Student: The target is the TfoX N-terminal domain-containing protein from unclassified Marinomonas.

Target sequence: MKYETALVERIRSLLDSDFEMQEKEMFGGYCFLLNRHMCIGVIGNSLLTRIGPDHYSKSLAQNYVKQFDYAGRPMADVVCVEAELIETNEELESWLEKGLSFVKSLPEKGAPSEKVA

Starting minibinder: SYARFLAAVERQFEYMERVAKNAKNPTDEQHRLLYKSEFLLYMADEIQATTPEEEAEAEKLIREARRVLNKLMRMFGIKPVNQ

Predicted complex (target, then binder):
Amino acid sequence: MKYETALVERIRSLLDSDFEMQEKEMFGGYCFLLNRHMCIGVIGNSLLTRIGPDHYSKSLAQNYVKQFDYAGRPMADVVCVEAELIETNEELESWLEKGLSFVKSLPEKGAPSEKVA
Amino acid sequence: SYARFLAAVERQFEYMERVAKNAKNPTDEQHRLLYKSEFLLYMADEIQATTPEEEAEAEKLIREARRVLNKLMRMFGIKPVNQ
Repeated sequence: MKYETALVERIRSLLDSDFEMQEKEMFGGYCFLLNRHMCIGVIGNSLLTRIGPDHYSKSLAQNYVKQFDYAGRPMADVVCVEAELIETNEELESWLEKGLSFVKSLPEKGAPSEKVA
Repeated sequence: SYARFLAAVERQFEYMERVAKNAKNPTDEQHRLLYKSEFLLYMADEIQATTPEEEAEAEKLIREARRVLNKLMRMFGIKPVNQ
């Protein structure tokens, strides 16, 4: 398992004041979840943010933004940005807000009673 | 249903997560398989299936996660329970 704790702490400081998020080691990284949806993650020194379909194609057009692939499977609407290429707290906050905004728009997942039957 | 199937394989993942944490020197391959199974299960749960097509896709992911976890169990010398 590998992730930069300094990046996790920086993200936590920017998020904690407003929301009750679950934090969990997942996929070999560290993730922040809202209502059991992965929202923000850290693997190595890379930020993962689940920005949703509205922002996805535009964000990927930028040179320093990549789709997140895990084990040959892209995670839908998640982008990966190396932290050293995010120059300001304002830019970091912008990426975090895109993730929060999209995940807040998702149907609540935390109720196991959403049954297949 | 896929929800019951997902829960069963999630318990298998949790067991193997504990096994890997207690191992002295898990190999890079053992770590990759553990994280792959976790990712597949997360993707299956994220579908929140409501249509037969979505259910089928979720079930494919869960079956793949089970296969990955069974391989991981064999690498730790543990007999897989369900094939």

All structures and binding effects here are computed predictions, not measurements.

What happens with the binder swaps E38M+M43W+Q48H+E55W?

Tutor: Predicted binding is much weaker, so the starting design remains the reference. E38M loses a hydrogen bond to the backbone of target F27, M43W trades target R73 for M75 and A76, and Q48H lets go of target K109. Binder Y42 also loses its hydrogen bond to target R50. The lost polar contacts may matter, but no swap is isolated.

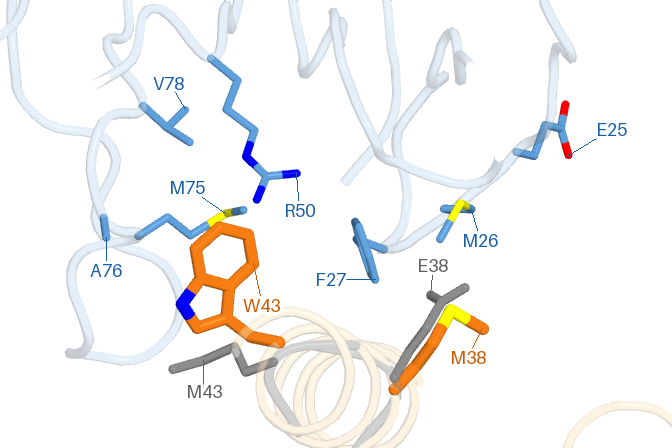
E38M and M43W near target F27, M75 and A76, with old side chains gray, new ones orange and target residues blue. The close-ups each come from a single predicted structure, whose polar contacts are dashed; the text counts only contacts that most of the models share.

Student: How about F39L+A49P+E55R+L61D?

Tutor: This candidate is superior by the score and becomes the reference. F39L keeps target F27 and Y70 while exchanging R73 and M75 for F68 and A71. L61D forms a salt bridge with the positive target R73, and binder L40 and M43 gain target A71. Positions 49 and 55 make no lasting contact, so the repacking and charge pairing are the likelier contributors.

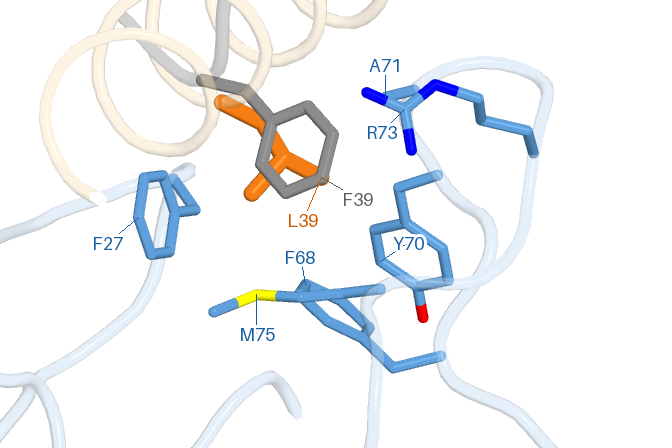
F39L among target F27, F68, Y70 and A71.

Student: From there, what does L39F+R67E+I78L do?

Tutor: It is expected to hurt. Phenylalanine recovers its earlier contacts, but binder L40 and M43 lose target A71. The other swaps sit off the interface, which suggests that the larger ring hinders its neighbors' fit.

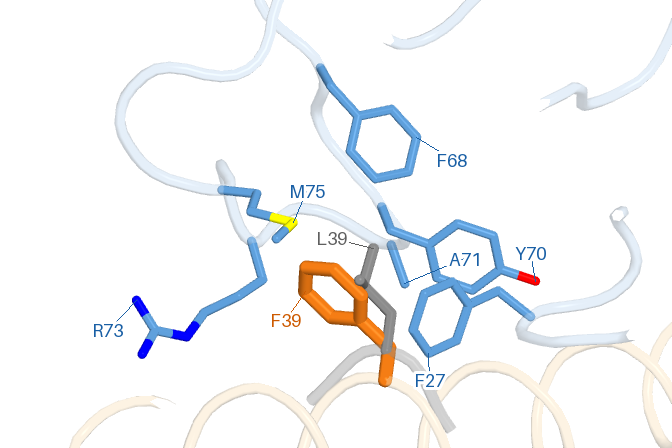
L39F beside target F27, Y70, A71 and R73.

Student: And L39M+M43Q+D45E+D61L?

Tutor: Predicted binding is greatly reduced. L39M gives up target Y70 and A71 and gains M75. M43Q replaces a methionine resting against target A71, R73 and M75 with a polar side chain that only grazes the surface. D61L removes the salt bridge to target R73, while D45E preserves those to target R36 and K109.

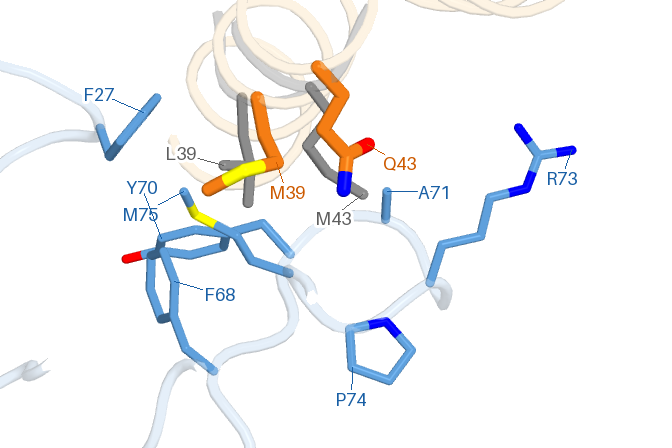
L39M and M43Q near target Y70, A71, R73 and M75.

Student: What comes of E38K+Y42W+Q48Y?

Tutor: It is far inferior by the score, and the binder cannot be placed reliably. In the reference, binder E38 and Y42 both lie against target M26 and F27 and hydrogen-bond to the target backbone. A reversed charge and a bulkier ring could disrupt that arrangement, though the new contacts are unknown.

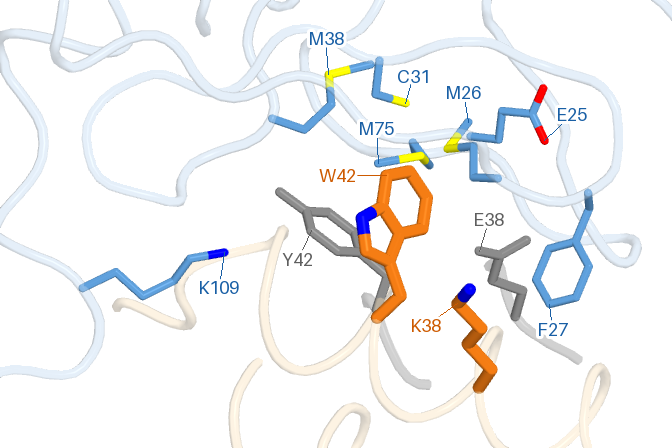
Y42W and E38K with target M26, F27 and M38.

Student: How does A20L+L39M+M43Q+D61L fare?

Tutor: Predicted binding is weaker. Here binder Q43 hydrogen-bonds to target R73, but the salt bridge from binder position 61 is gone, and positions 39, 40 and 43 all lose target A71. The new bond apparently cannot compensate. A20L stays clear of the target.

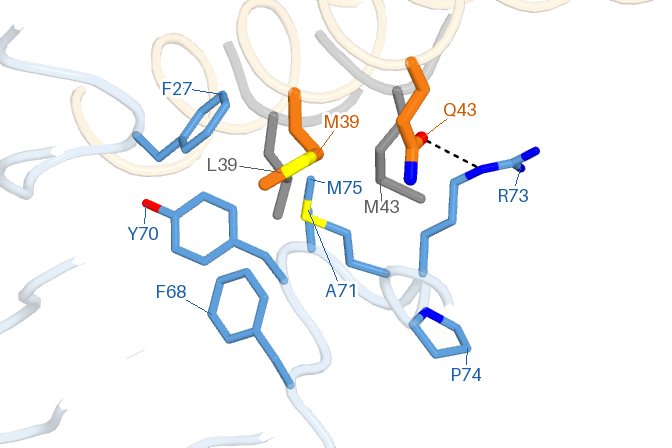
L39M and M43Q beside target F68, A71 and R73.

Student: What about A3L+L39M+D61L+R67E?

Tutor: These swaps are expected to hurt. A3L reaches target V116, and binder E64 replaces D61 as the partner of target R73. However, L39M loses target F68 and A71, and binder M43 loses target A71 and M75. Poorer packing along the binder's second helix is a plausible cause.

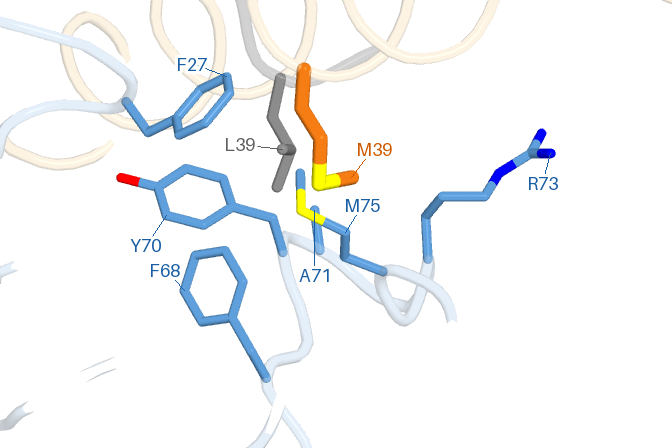
L39M among target F27, Y70, A71 and M75.

Student: And E38D+L40I+Y42K+E46I?

Tutor: Predicted binding is much weaker, with no dependable model of the complex. Y42K puts a charge where a ring meets target M26, F27, M38 and M75, all hydrophobic. E46I removes the acid that pairs with target R50 and K109. Either could be costly, as could the accompanying swaps.

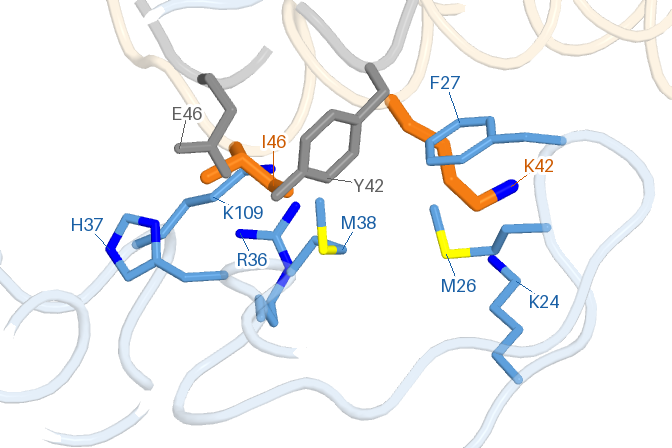
Y42K and E46I, overlaid on the reference's pose, near target F27, H37, M38 and K109.

Student: What is the effect of Y35F+L39P+Y42F+M43Q?

Tutor: It is expected to hurt badly. Y42F retains target M26, F27 and M38, but loses M75 and, lacking a hydroxyl, the hydrogen bond to the M38 backbone. Y35F loses target M1 and F27, and binder Q43 hardly reaches the target. Proline at 39 may also strain the binder's second helix.

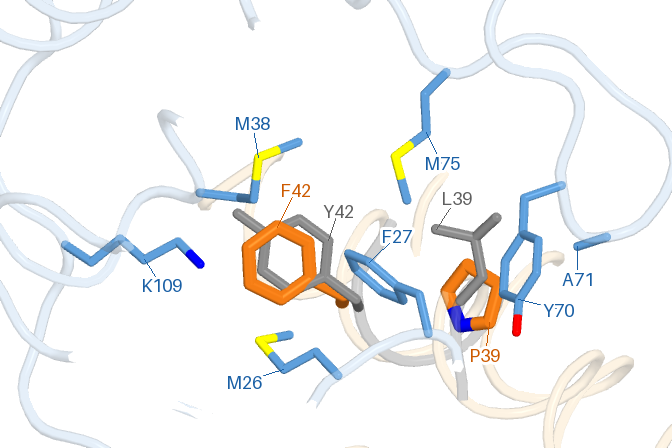
Y42F and L39P with target M26, F27, M38 and Y70.

Student: How does K36E+L40I+Y42A+E46Q compare?

Tutor: By the score it is far inferior, and its placement is too uncertain to read contacts from. Y42A removes the ring, E46Q neutralizes the partner of target R50 and K109, and the other swaps alter residues that touch target A71. Their separate costs are unknown.

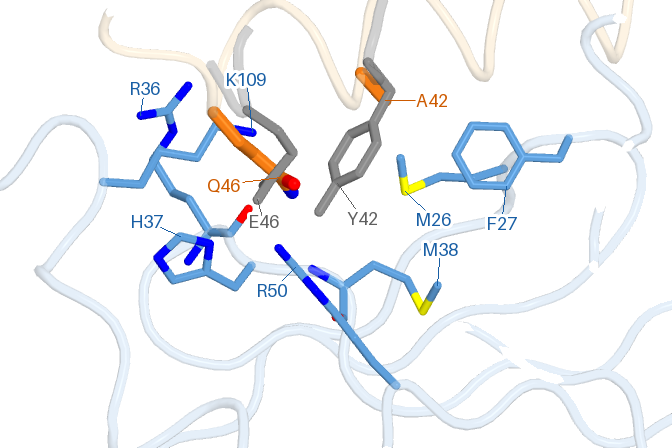
E46Q and Y42A, overlaid on the reference's pose, near target M38, R50 and K109.

Student: What about L39S+D45E+R55E?

Tutor: Predicted binding is improved, and this candidate is the new reference. Serine gives up target F68 but keeps F27, Y70 and A71, while binder Y35 and K36 gain target Y70. Perhaps a small side chain lets the helix settle against that loop. D45E keeps its salt bridges to target R36 and K109, and R55E restores the original residue away from the interface, so serine cannot take sole credit.

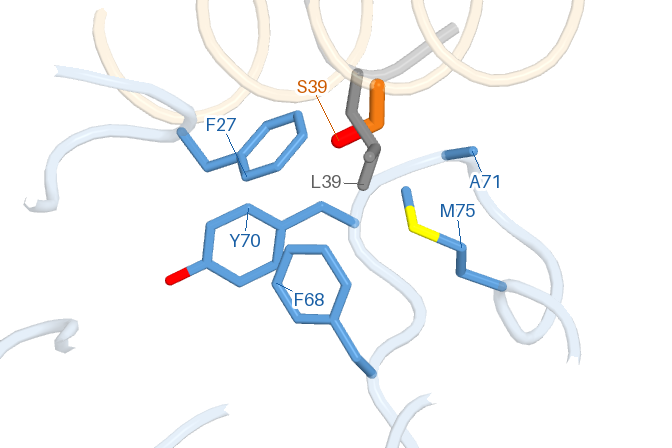
L39S beside target F27, F68, Y70 and A71.

Student: From that reference, what does A3G+E38R+Y42F do?

Tutor: Predicted binding is sharply reduced. The binder shifts, with E38R and Y42F losing their hydrogen bonds to the backbones of target F27 and M38, respectively. A3G loses target S113, and binder Y35 leaves target F27, G28 and Y70 for E25. New hydrogen bonds form, but seem a poor substitute.

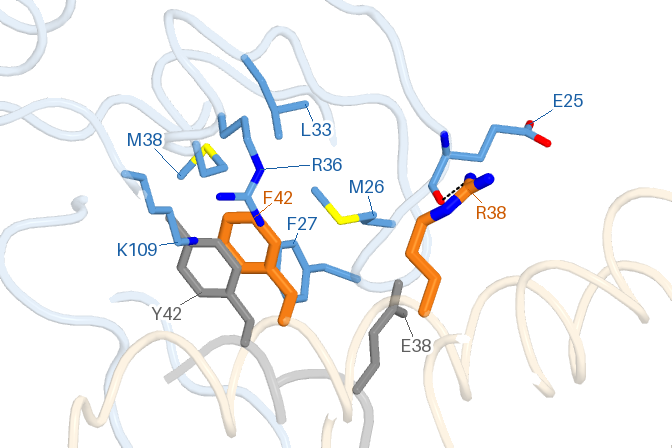
Y42F and E38R near target E25, M26, F27 and M38.

Student: And H31T+L40V+Y42I+M43Y?

Tutor: This candidate is expected to hurt greatly, and no trustworthy pose emerges. Isoleucine cannot reproduce binder Y42's hydrogen bonds to target M38 and R50, and M43Y puts a rigid ring in place of a flexible chain. Without new contacts to inspect, these remain possible explanations.

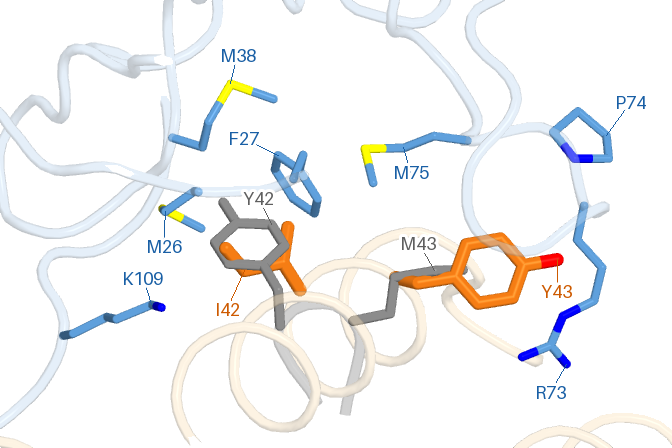
Y42I and M43Y with target F27, M38, R73 and M75.

Student: What happens with H31L+S39Y+Y42I+E46Y?

Tutor: Predicted binding is far weaker. In a shifted pose, binder Y39 hydrogen-bonds to the backbone of target Y70, R73 and M75. Yet Y42I loses target M38 and R50, E46Y forfeits the salt bridges to target R50 and K109, and binder K36, L40 and M43 leave target A71. Rich contacts at one position can accompany a poorer interface overall.

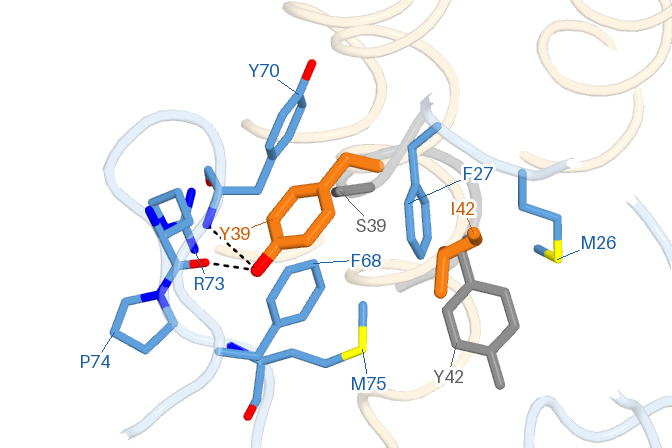
S39Y and Y42I among target F27, Y70, R73 and M75.

Student: How does E45D+P49A+D61L fare?

Tutor: Predicted binding is essentially unchanged, so the reference stays. Either acid at binder position 45 pairs with target R36 and K109, and position 49 has no steady partner. D61L loses its salt bridge to target R73, but binder E64 steps in, which may explain why D61 is dispensable here.

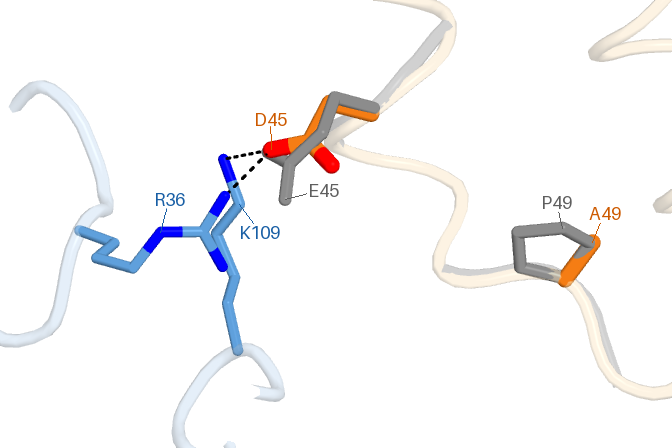
E45D and P49A with target R36 and K109.

Student: And K21F+M43L+E45V?

Tutor: It is inferior by the score. K21F loses a salt bridge to target E25, and E45V loses those to target R36 and K109. M43L keeps target M75 but drops A71 and R73. Each loss could contribute.

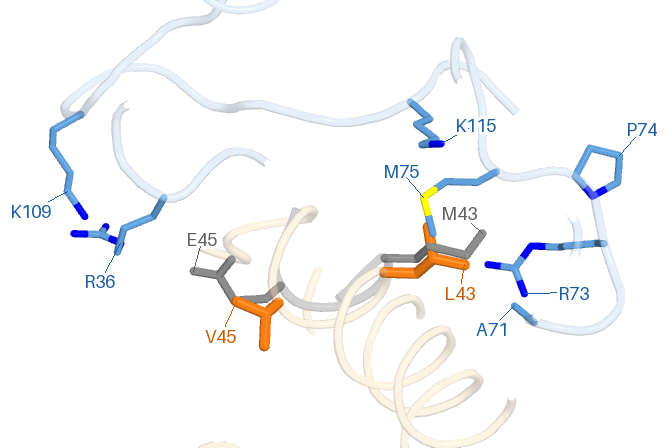
M43L and E45V near target R36, A71, M75 and K109.

Student: Which design is best overall?

Tutor: The candidate made by L39S+D45E+R55E, whose predicted binding is far stronger than the starting design's, with a confidently modelled interface. Its net swaps are F39S+D45E+A49P+L61D.

Final sequence: SYARFLAAVERQFEYMERVAKNAKNPTDEQHRLLYKSESLLYMAEEIQPTTPEEEAEAEKDIREARRVLNKLMRMFGIKPVNQ

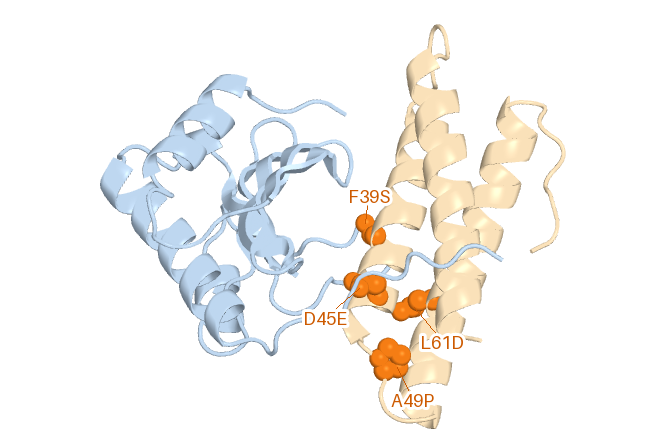
The final complex, with the target pale blue, the binder pale orange and side chains that differ from the start as orange spheres.

Student: So what does this target want from a binder?

Tutor: The predictions favor an interface carried by the binder's second helix. Tyrosine at 42 offers a ring for target M26, F27, M38 and M75, plus a hydroxyl for hydrogen bonding. Glutamate at 38 holds the backbone of target F27, with binder Y35 alongside. Every candidate replacing binder Y42 or E38 has much weaker predicted binding, although other swaps are always present.

They also favor either acid at 45 and glutamate at 46, facing target R36, R50 and K109, and an acid at 61 or 64 for target R73. Against the target loop around Y70 and A71, the preferred combination is serine at 39, or else leucine, with leucine at 40 and methionine at 43. They argue against rings, methionine or proline at 39, against replacing methionine 43, and against stripping the charges from 45 and 46.